# Fitting an antibody to a winged helix-turn-helix domain

The surface this antibody covers is mostly helical, combining aromatic side chains, small polar groups and several positively charged arginines and lysines. It belongs to an archaeal winged helix-turn-helix domain-containing protein. All structures and binding effects here are computed, and would take experiments to confirm.

Target sequence: MAFNPTEKKLLNNLYAVRGWVSTRQIADRARLSWETADKYLKGLSEDDFVLQQSEGKKSLWKFNFDKWSELRKKSKKI

Starting antibody Fv: VH: QVQLQESGPGLVEPSGTLSLTCAVSGGSVSKGVILTWVRQTPGTGLEWIGEIINSEDTNYNPSLKSRVTISVDKSKNQFSLKLSSVIAADTAAYYCARIDLNGEIKEYWGQGTLVTVSS VL: DIQMTQSPSSLSASVGDRVSITCRASQNIDMTLNWYQQKPGKAPKLLINAANNLQSGVPSRVSGSGSGTDFTLTISSLQSEDFATYYCQQIYLFGSTFGQGTKVEIK

The two are predicted to dock like this:
């Protein structure tokens, strides 16, 4: 699956942080608006590339290492 | 408390295989972790050898990739490094490390073990 | 391959000095950069992940900055326990490369 530049930036920053982060935190790192980050993170989460968790009314996001290991294993077979 | 300990022969003949084991206590080696090997010489500093993520997804230093295998023994709670066709330049202190990916992000390192490749 | 170049290779400083160590990546790595401290005879210790995320237990005088290709580790007021060698590490795209290290000597 090909990712656009915005998705790659979010994924790389989540991979680097490795823990749970808020939309504000990851948006700032990716130099994106909160709204743009929220939109793309929700899309990535629907496909399981990132994990989502609620903390009250705000969302936390984390890189999904399990999903990526699975995808990379299939890709290496090709 | 998580602890790591490297073990293996300290002397390896040229063209032989360097084989090290990292024993892990107080933590899993199978899921939610990155397991890593790093080496170091006084002249060259730290060199990343490779990693295995969730006991199944390996990534290796491109300069070593043809000679390196990292594997996990879940039953013994250990992971290992094999480096084939060794040369004098492979003489180094070898460290194992474990990165916890769940909960609080923590790195745990072994004390390191010296391996000498003698001609 | 992503190459990491640190500067300086070594420096000498007094307690209380502000020191800065730089690391340059051969290509854009976003913020996928870690900083390690290593004391003689000991394993490396992670100080900073993701360019500027300070690890638990690391004193606030230590900080990281930068993104893209240029990164800096700063110790705002050097203490005697800061004598060590410092390494940057990139982790971009599921690989890793260390910089060659910077030795900080305390007078």
């Amino acid at each position: 699956m090909a990712f656009n530049p915005t998705e790659k930036k979010l994924l790389n920053n989540l991979y680097a942080v490795r823990g749970w982060v808020s939309t504000r935190q990851i948006a700032d790192r990716a130099r994106l608006s909160w709204e743009t980050a929220d939109k793309y993170l929700k899309g990535l989460s629907e496909d399981d590339f990132v994990l989502q968790q609620s903390e009250g009314k705000k969302s936390l996001w984390k890189f999904n290492f399990d999903k990526w290991s699975e995808l990379r294993k299939k890709s290496k077979k090709i | 408390q998580v602890q790591l300990q490297e073990s293996g022969p300290g002397l390896v003949e040229p063209s032989g295989t360097l084989s090290l084991t990292c024993a892990v206590s107080g933590g899993s080696v199978s899921k939610g972790v990155i397991l890593t090997w790093v080496r170091q010489t006084p002249g060259t500093g730290l060199e990343w050898i490779g990693e295995i993520i969730n006991s199944e997804d390996t990534n290796y230093n491109p300069s070593l990739k043809s000679r390196v295998t990292i594997s996990v023994d879940k039953s013994k709670n250990q992971f290992s490094l094999k480096l084939s066709s060794v040369i004098a330049a492979d003489t180094a202190a070898y460290y194992c490390a474990r990165i916890d990916l769940n909960g609080e992000i923590k790195e745990y390192w072994g004390q390191g073990t010296l391996v000498t490749v003698s001609s | 391959d992503i190459q990491m170049t640190q500067s300086p290779s070594s420096l000498s400083a007094s307690v209380g000095d502000r020191v800065s160590i730089t690391c340059r990546a051969s290509q854009n790595i976003d913020m996928t950069l870690n900083w390690y401290q290593q004391k003689p005879g000991k394993a490396p210790k992670l100080l900073i992940n993701a360019a500027n995320n300070l690890q638990s237990g690391v004193p606030s005088r230590v900080s990281g900055s930068g993104s893209g290709t240029d990164f800096t580790l700063t110790i705002s007021s050097l203490q005697s326990e800061d004598f060590a060698t410092y390494y940057c590490q990139q982790i971009y795209l599921f690989g890793s490369t260390f910089g060659q290290g910077t030795k900080v000597e305390i007078k």

HC and LC mark the antibody's heavy and light chains, and residues without either label belong to the target. Numbering is sequential along each chain. Each variant is made from, and compared with, the parent: the best design so far.

## The loops around Tyr15, Asn12 and Arg72

What happens with HC T58Y and LC F94L? HC Thr58 hydrogen-bonds to Lys76 through its backbone, while LC Phe94 nestles among Tyr15, Phe63, Trp68 and Arg72.

Prediction: The variant is less likely to bind, by the model. The backbone bond survives, but LC Leu94 reaches only Arg72. Losing the aromatic contacts is a plausible cost.

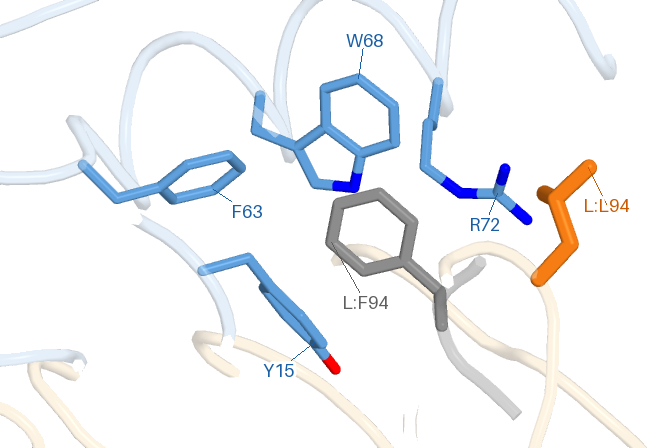
LC F94L beside Tyr15, Phe63, Trp68 and Arg72, with the old side chain gray, the new one orange and target residues blue. The close-ups each come from a single predicted structure, whose polar contacts are dashed; only those that persist from model to model count as bonds in the text.

What about two phenylalanines, HC D57F and LC I91F? HC Asp57 hydrogen-bonds to Ser69 and forms salt bridges with Arg72 and Lys76. LC Ile91 rests against Tyr15.

Prediction: The pair is predicted to impair binding severely. LC Phe91 adds contacts with Ala16 and Arg18, but HC Phe57 merely leans on Arg72. Extra packing probably cannot repay the lost polar bonds.

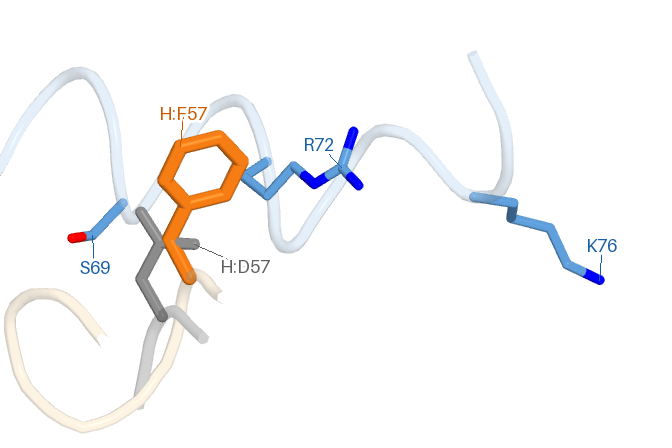
HC D57F with Ser69, Arg72 and Lys76.

Do the conservative replacements HC I34V and LC D30N matter? HC Ile34 grazes Arg18 and Phe65, and LC Asp30 hydrogen-bonds to Asn12.

Prediction: Modelled binding is far weaker, with no reliable placement of the antibody. Removing a negative charge near this positive surface may hurt, but there are no contacts to check.

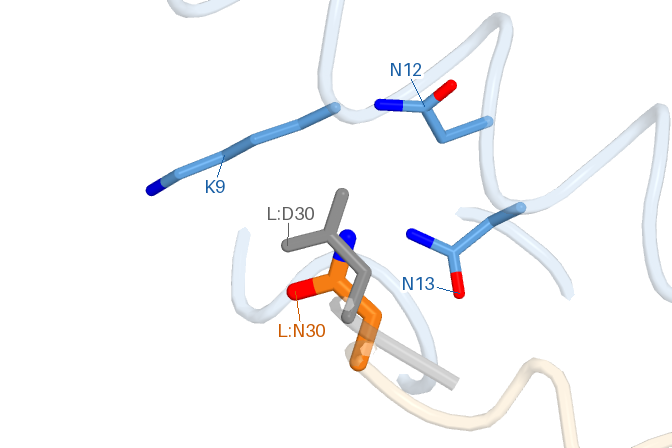
LC D30N with Lys9, Asn12 and Asn13.

What if HC I34D and HC D57S relocate a charge? HC Ile34 lies at the fringe of Arg18 and Phe65, while HC Asp57 engages Ser69, Arg72 and Lys76.

Prediction: Computed binding is about the same, and the parent stays. HC Ser57 keeps only packing against Ser69, while HC Asp34 forms a salt bridge with Arg18. Gains and losses may cancel.

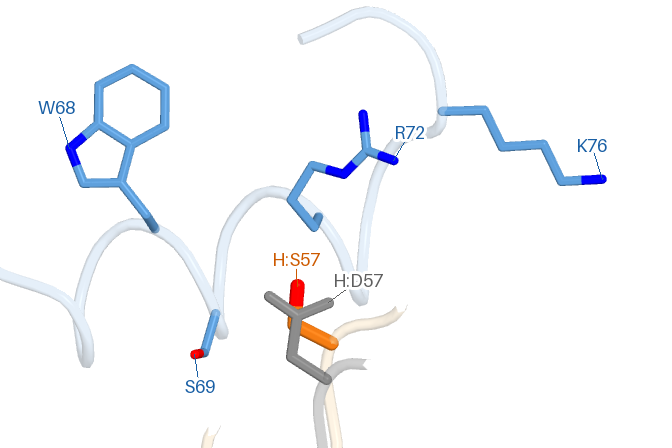
HC D57S with Trp68, Ser69, Arg72 and Lys76.

How do HC N59Q and HC I105Y fare? HC Asn59 hydrogen-bonds to Arg72, and HC Ile105, in CDR-H3, lies against Arg18 and Gly19.

Prediction: They are predicted to improve binding, and both carry forward. HC Gln59 only brushes Arg72, HC Tyr105 contacts Arg18, and HC Ile34 settles against Phe65. Aromatic rings pair well with arginine's flat, charged end, which may help, though neither replacement is tested alone.

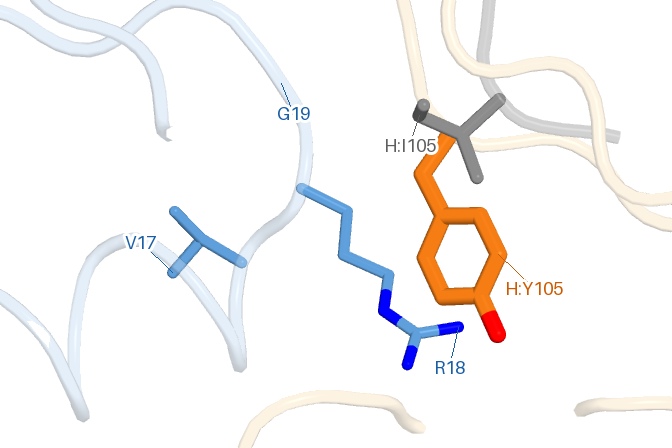
HC I105Y with Val17, Arg18 and Gly19.

## CDR-L3 and the aromatic patch

What follows from pairing HC D57S with LC F94Y? In this parent, HC Asp57 bonds to Ser69 and Arg72, while LC Phe94 touches Tyr15, Phe63, Phe65, Trp68 and Arg72.

Prediction: The variant is less likely to bind, by the model. HC Ser57 retains only Ser69, and LC Tyr94 only Trp68. Giving up a salt bridge and aromatic packing together probably costs too much.

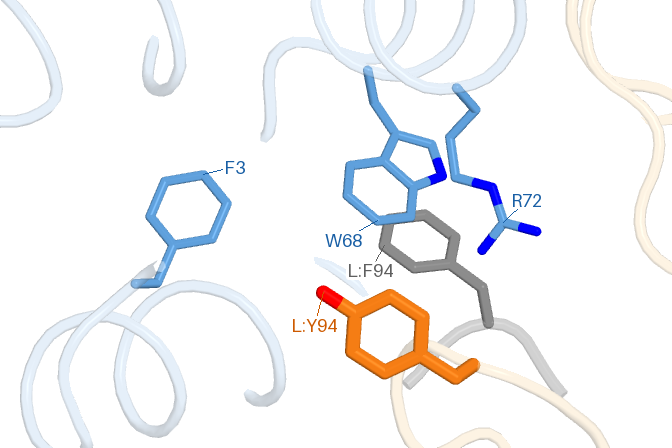
LC F94Y with Phe3, Trp68 and Arg72, the old binder overlaid on the new pose.

How about LC D30P with LC L93I? LC Asp30 touches and hydrogen-bonds to Asn12, while LC Leu93 has no consistent target partner.

Prediction: Computed binding is much weaker, and no dependable complex emerges. Proline removes the charge and restricts the CDR-L1 backbone; either could matter, as could the reshaped CDR-L3 side chain.

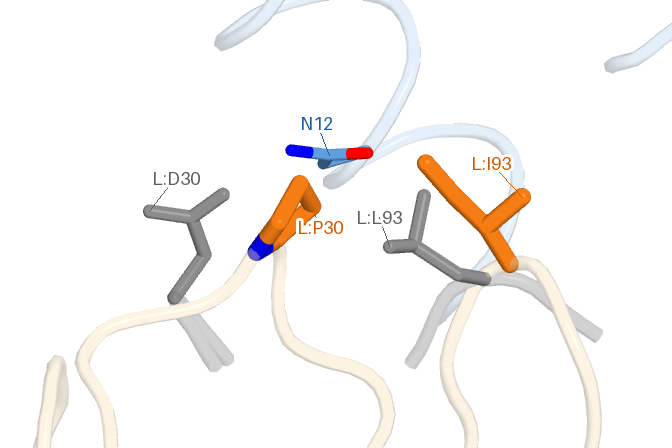
LC L93I and LC D30P with Asn12, overlaid on the earlier design's pose.

What do LC N52E and LC F94V do? LC Asn52, in CDR-L2, hydrogen-bonds to Arg29, and LC Phe94 covers the aromatic patch around Tyr15 and Trp68.

Prediction: The antibody is far less likely to bind, by the model, and its position is uncertain. Glutamate could in principle pair with Arg29, but valine may be too small for the patch.

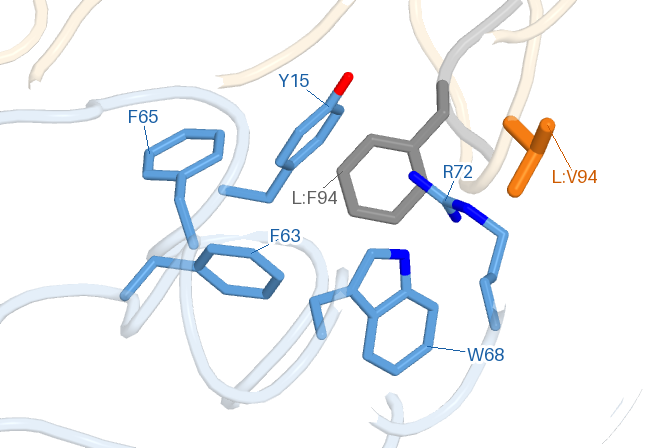
LC F94V with Tyr15, Phe63, Phe65, Trp68 and Arg72.

What if LC I91Q and LC F94Y make CDR-L3 more polar? LC Ile91 meets Tyr15 through packing and a backbone hydrogen bond, beside LC Phe94 on the aromatic patch.

Prediction: The pair is predicted to impair binding greatly, leaving no trustworthy structure. Glutamine may be a poor substitute for a hydrophobic side chain against Tyr15.

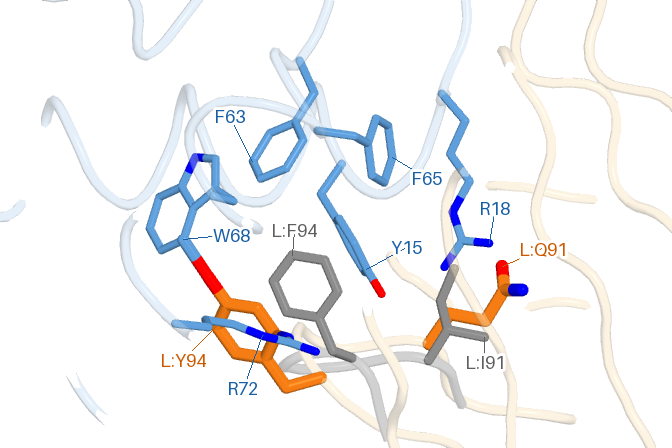
LC F94Y and LC I91Q with Tyr15, Arg18, Phe63, Phe65, Trp68 and Arg72.

How does HC L101P combine with LC I91F? HC Leu101 touches Phe65 and hydrogen-bonds through its backbone to Lys62. LC Ile91 sits on Tyr15.

Prediction: Modelled binding is far weaker, without a settled arrangement. Proline lacks a backbone NH and could distort CDR-H3, while phenylalanine may crowd Tyr15.

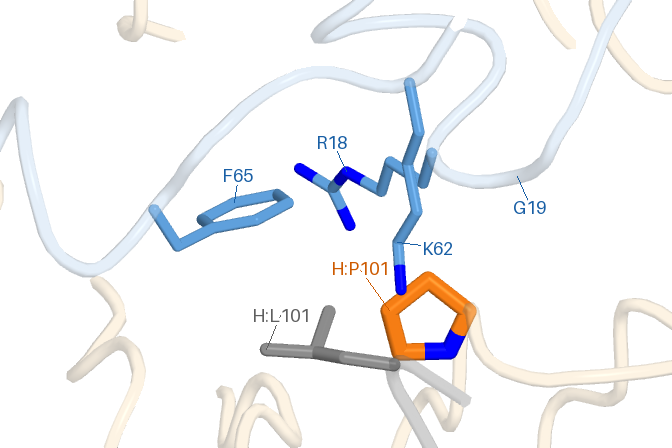
HC L101P with Arg18, Gly19, Lys62 and Phe65.

And LC Y92D with LC F94Y? LC Tyr92 only skims Asn12, whereas LC Phe94 spans the aromatic patch and Arg72.

Prediction: This variant is more likely to bind, by the model, and becomes the parent. LC Asp92 sits against Asn12, although LC Tyr94 makes only glancing contacts. Elsewhere, LC Asp30 gains a salt bridge to Lys9, and HC Glu51 a hydrogen bond to Tyr15. Since LC F94Y fares poorly with other partners, the benefit may come from the aspartate or from the combination.

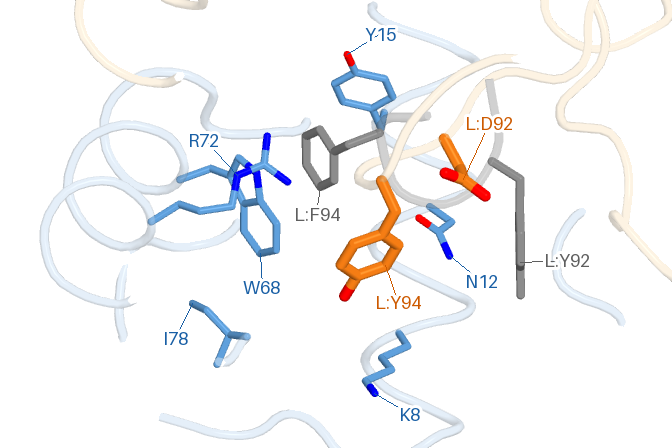
LC F94Y and LC Y92D with Lys8, Asn12, Tyr15, Trp68, Arg72 and Ile78, the old binder overlaid on the new pose.

## Around Lys73, Arg29 and the Tyr15 helix

What do the larger rings of HC E56Y and HC Q59W bring? HC Glu56 lies against Lys73, and HC Gln59 against Arg72.

Prediction: They are predicted to impair binding. Both rings keep those partners and HC Tyr56 adds Ser69, while HC Ile53 loses Ser69 and LC Leu93 loses a backbone bond to Arg72. With new hydrogen bonds appearing too, the contacts give no clear explanation.

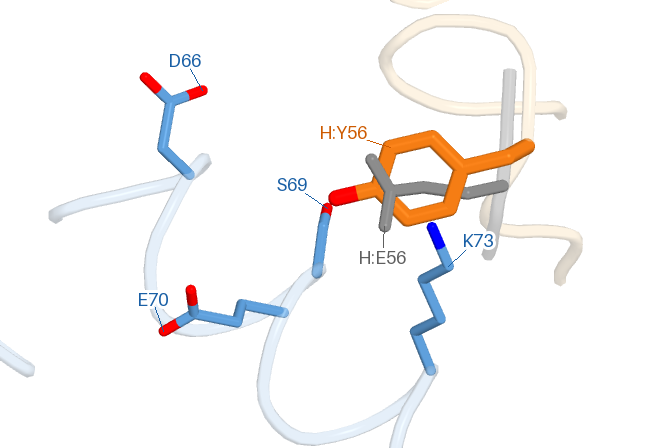
HC E56Y with Asp66, Ser69, Glu70 and Lys73.

What changes with HC I34L and LC N52Y? HC Ile34 contacts Phe65, and LC Asn52 hydrogen-bonds to Arg29.

Prediction: Computed binding is essentially unchanged, so the parent stays. HC Leu34 grazes Tyr15 and Arg18, while LC Tyr52 rests on Arg29. That packing may stand in for the hydrogen bond.

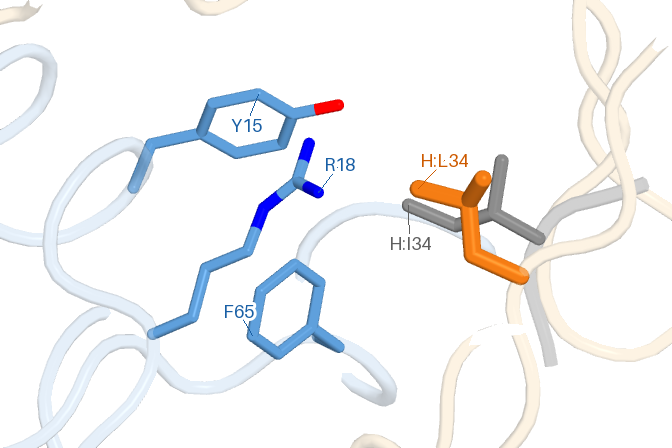
HC I34L with Tyr15, Arg18 and Phe65.

How do HC G103V and LC I91L compare with the parent? HC Gly103 makes no lasting target contact, and LC Ile91 touches Tyr15.

Prediction: Modelled binding is weaker. HC Val103 finds no partner and LC Leu91 still meets Tyr15, but LC Asp30 and LC Asp92 lose packing contacts. Either replacement may nudge the loops out of place.

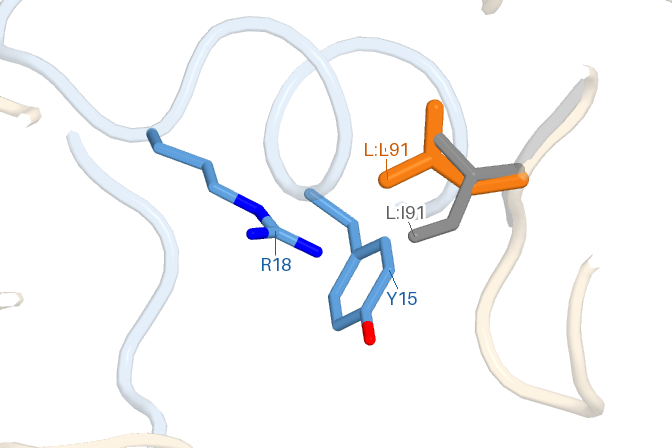
LC I91L with Tyr15 and Arg18.

What about LC T32P and LC D92F? LC Thr32 sits against Asn13 and Ala16, and LC Asp92 against Asn12.

Prediction: The variant is much less likely to bind, by the model. LC Pro32 keeps only Ala16, and LC Phe92 trades Asn12 for a backbone bond to Tyr15. The Lys9 salt bridge and the bond from HC Glu51 to Tyr15 disappear, suggesting that small polar residues suit this stretch better.

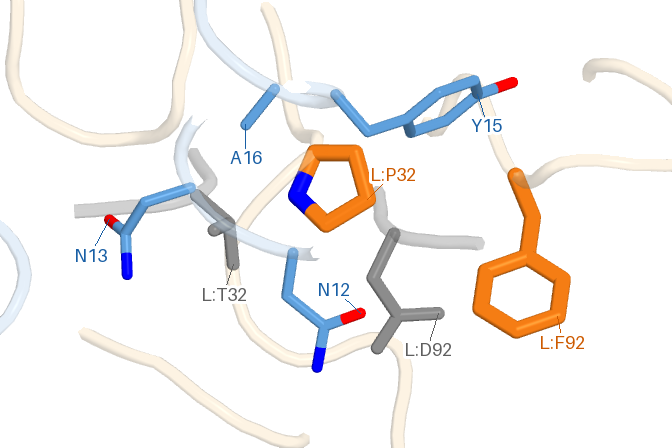
LC T32P and LC D92F with Asn12, Asn13, Tyr15 and Ala16.

## The Ser69 helix and CDR-L1

What happens when HC I53L joins HC D57S in CDR-H2? HC Ile53 touches Ser69, while HC Asp57 contacts Ser69 and forms a salt bridge with Arg72.

Prediction: The pair is predicted to improve binding, and both enter the parent. HC Leu53 spreads across Phe65, Ser69 and Arg72, with a backbone bond to Ser69. HC Ser57 hydrogen-bonds to Ser69 and Arg72, and HC Glu51 takes up a salt bridge with Arg72. Earlier variants carrying this serine show no gain, so its value probably depends on its neighbors.

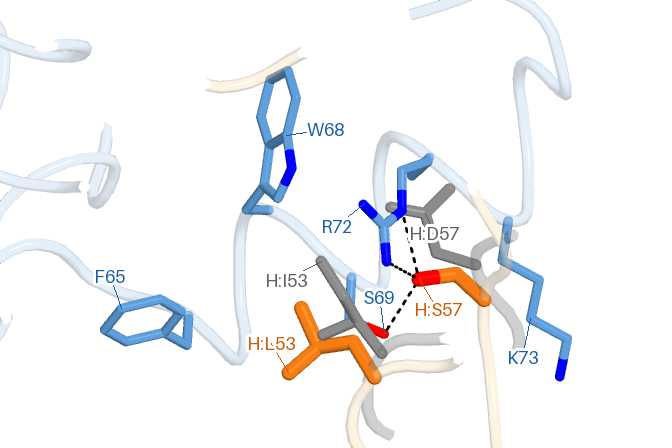
HC D57S and HC I53L with Phe65, Trp68, Ser69, Arg72 and Lys73.

How do HC L53Q and LC T32Y fare? HC Leu53 covers Phe65, Ser69 and Arg72, while LC Thr32 meets Asn12, Asn13 and Ala16.

Prediction: Computed binding is far weaker. LC Tyr32 keeps the same partners, but HC Gln53 offers only a hydrogen bond to Arg72, and HC Glu51 loses its salt bridge. Leucine's packing may support the surrounding polar bonds, though tyrosine's bulk could also hurt.

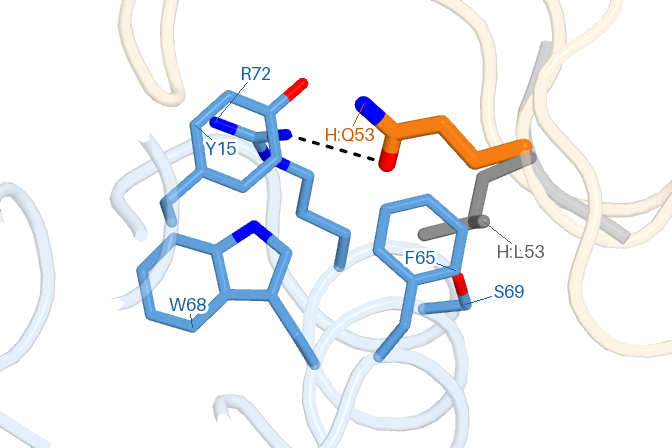
HC L53Q with Tyr15, Phe65, Trp68, Ser69 and Arg72.

What if HC L101G and LC T32S trim two side chains? HC Leu101 engages Lys62 and Phe65, and LC Thr32 lies along Asn12, Asn13 and Ala16.

Prediction: The variant is about as likely to bind, by the model, and is not kept. Both new residues make only faint contacts. Fresh bonds between HC Ser55 and Ser69, plus HC Ile34 against Tyr15, may compensate.

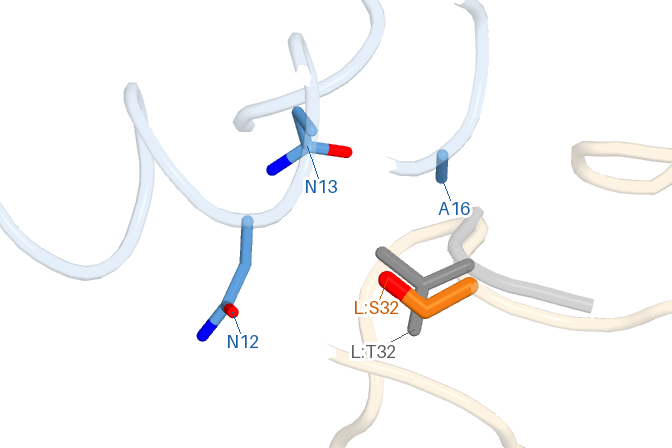
LC T32S with Asn12, Asn13 and Ala16.

## The whole interface

The best design carries HC I53L, D57S, N59Q and I105Y, with LC Y92D and F94Y. Its predicted binding is far stronger than the starting antibody's, and its interface is modelled with confidence.

Final sequence: VH: QVQLQESGPGLVEPSGTLSLTCAVSGGSVSKGVILTWVRQTPGTGLEWIGEILNSESTQYNPSLKSRVTISVDKSKNQFSLKLSSVIAADTAAYYCARIDLNGEYKEYWGQGTLVTVSS VL: DIQMTQSPSSLSASVGDRVSITCRASQNIDMTLNWYQQKPGKAPKLLINAANNLQSGVPSRVSGSGSGTDFTLTISSLQSEDFATYYCQQIDLYGSTFGQGTKVEIK

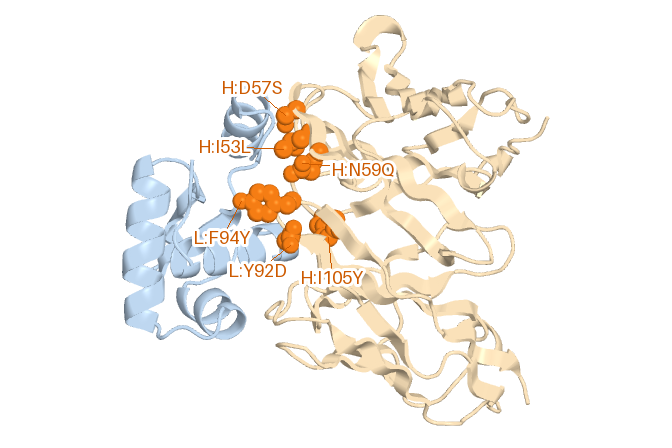
The final complex, with the target pale blue, the binder pale orange and side chains that differ from the start as orange spheres.

Along the Ser69 helix, the predictions favor hydrophobic packing surrounded by polar bonds: leucine at HC 53, a small hydrogen-bonding residue at HC 57, and an acidic partner for Arg72, here HC Glu51. Nearby, HC Tyr105 offers Arg18 an aromatic ring.

Along the Tyr15 helix, they favor aspartates at LC 30 and LC 92, a small hydroxyl side chain at LC 32, and isoleucine at LC 91. The aromatic patch appears to want hydrophobic cover, supplied at first by LC Phe94 and in the final design largely by LC Leu93. Arg29 accepts either hydrogen bonding or packing from LC 52.

The predictions argue against prolines in the contacting loops, bulky aromatics in CDR-H2, and leucine or valine at LC 94. Because every replacement is tested in a pair, these preferences are best read as combinations: both HC D57S and LC F94Y reach the best design after faring poorly in other company.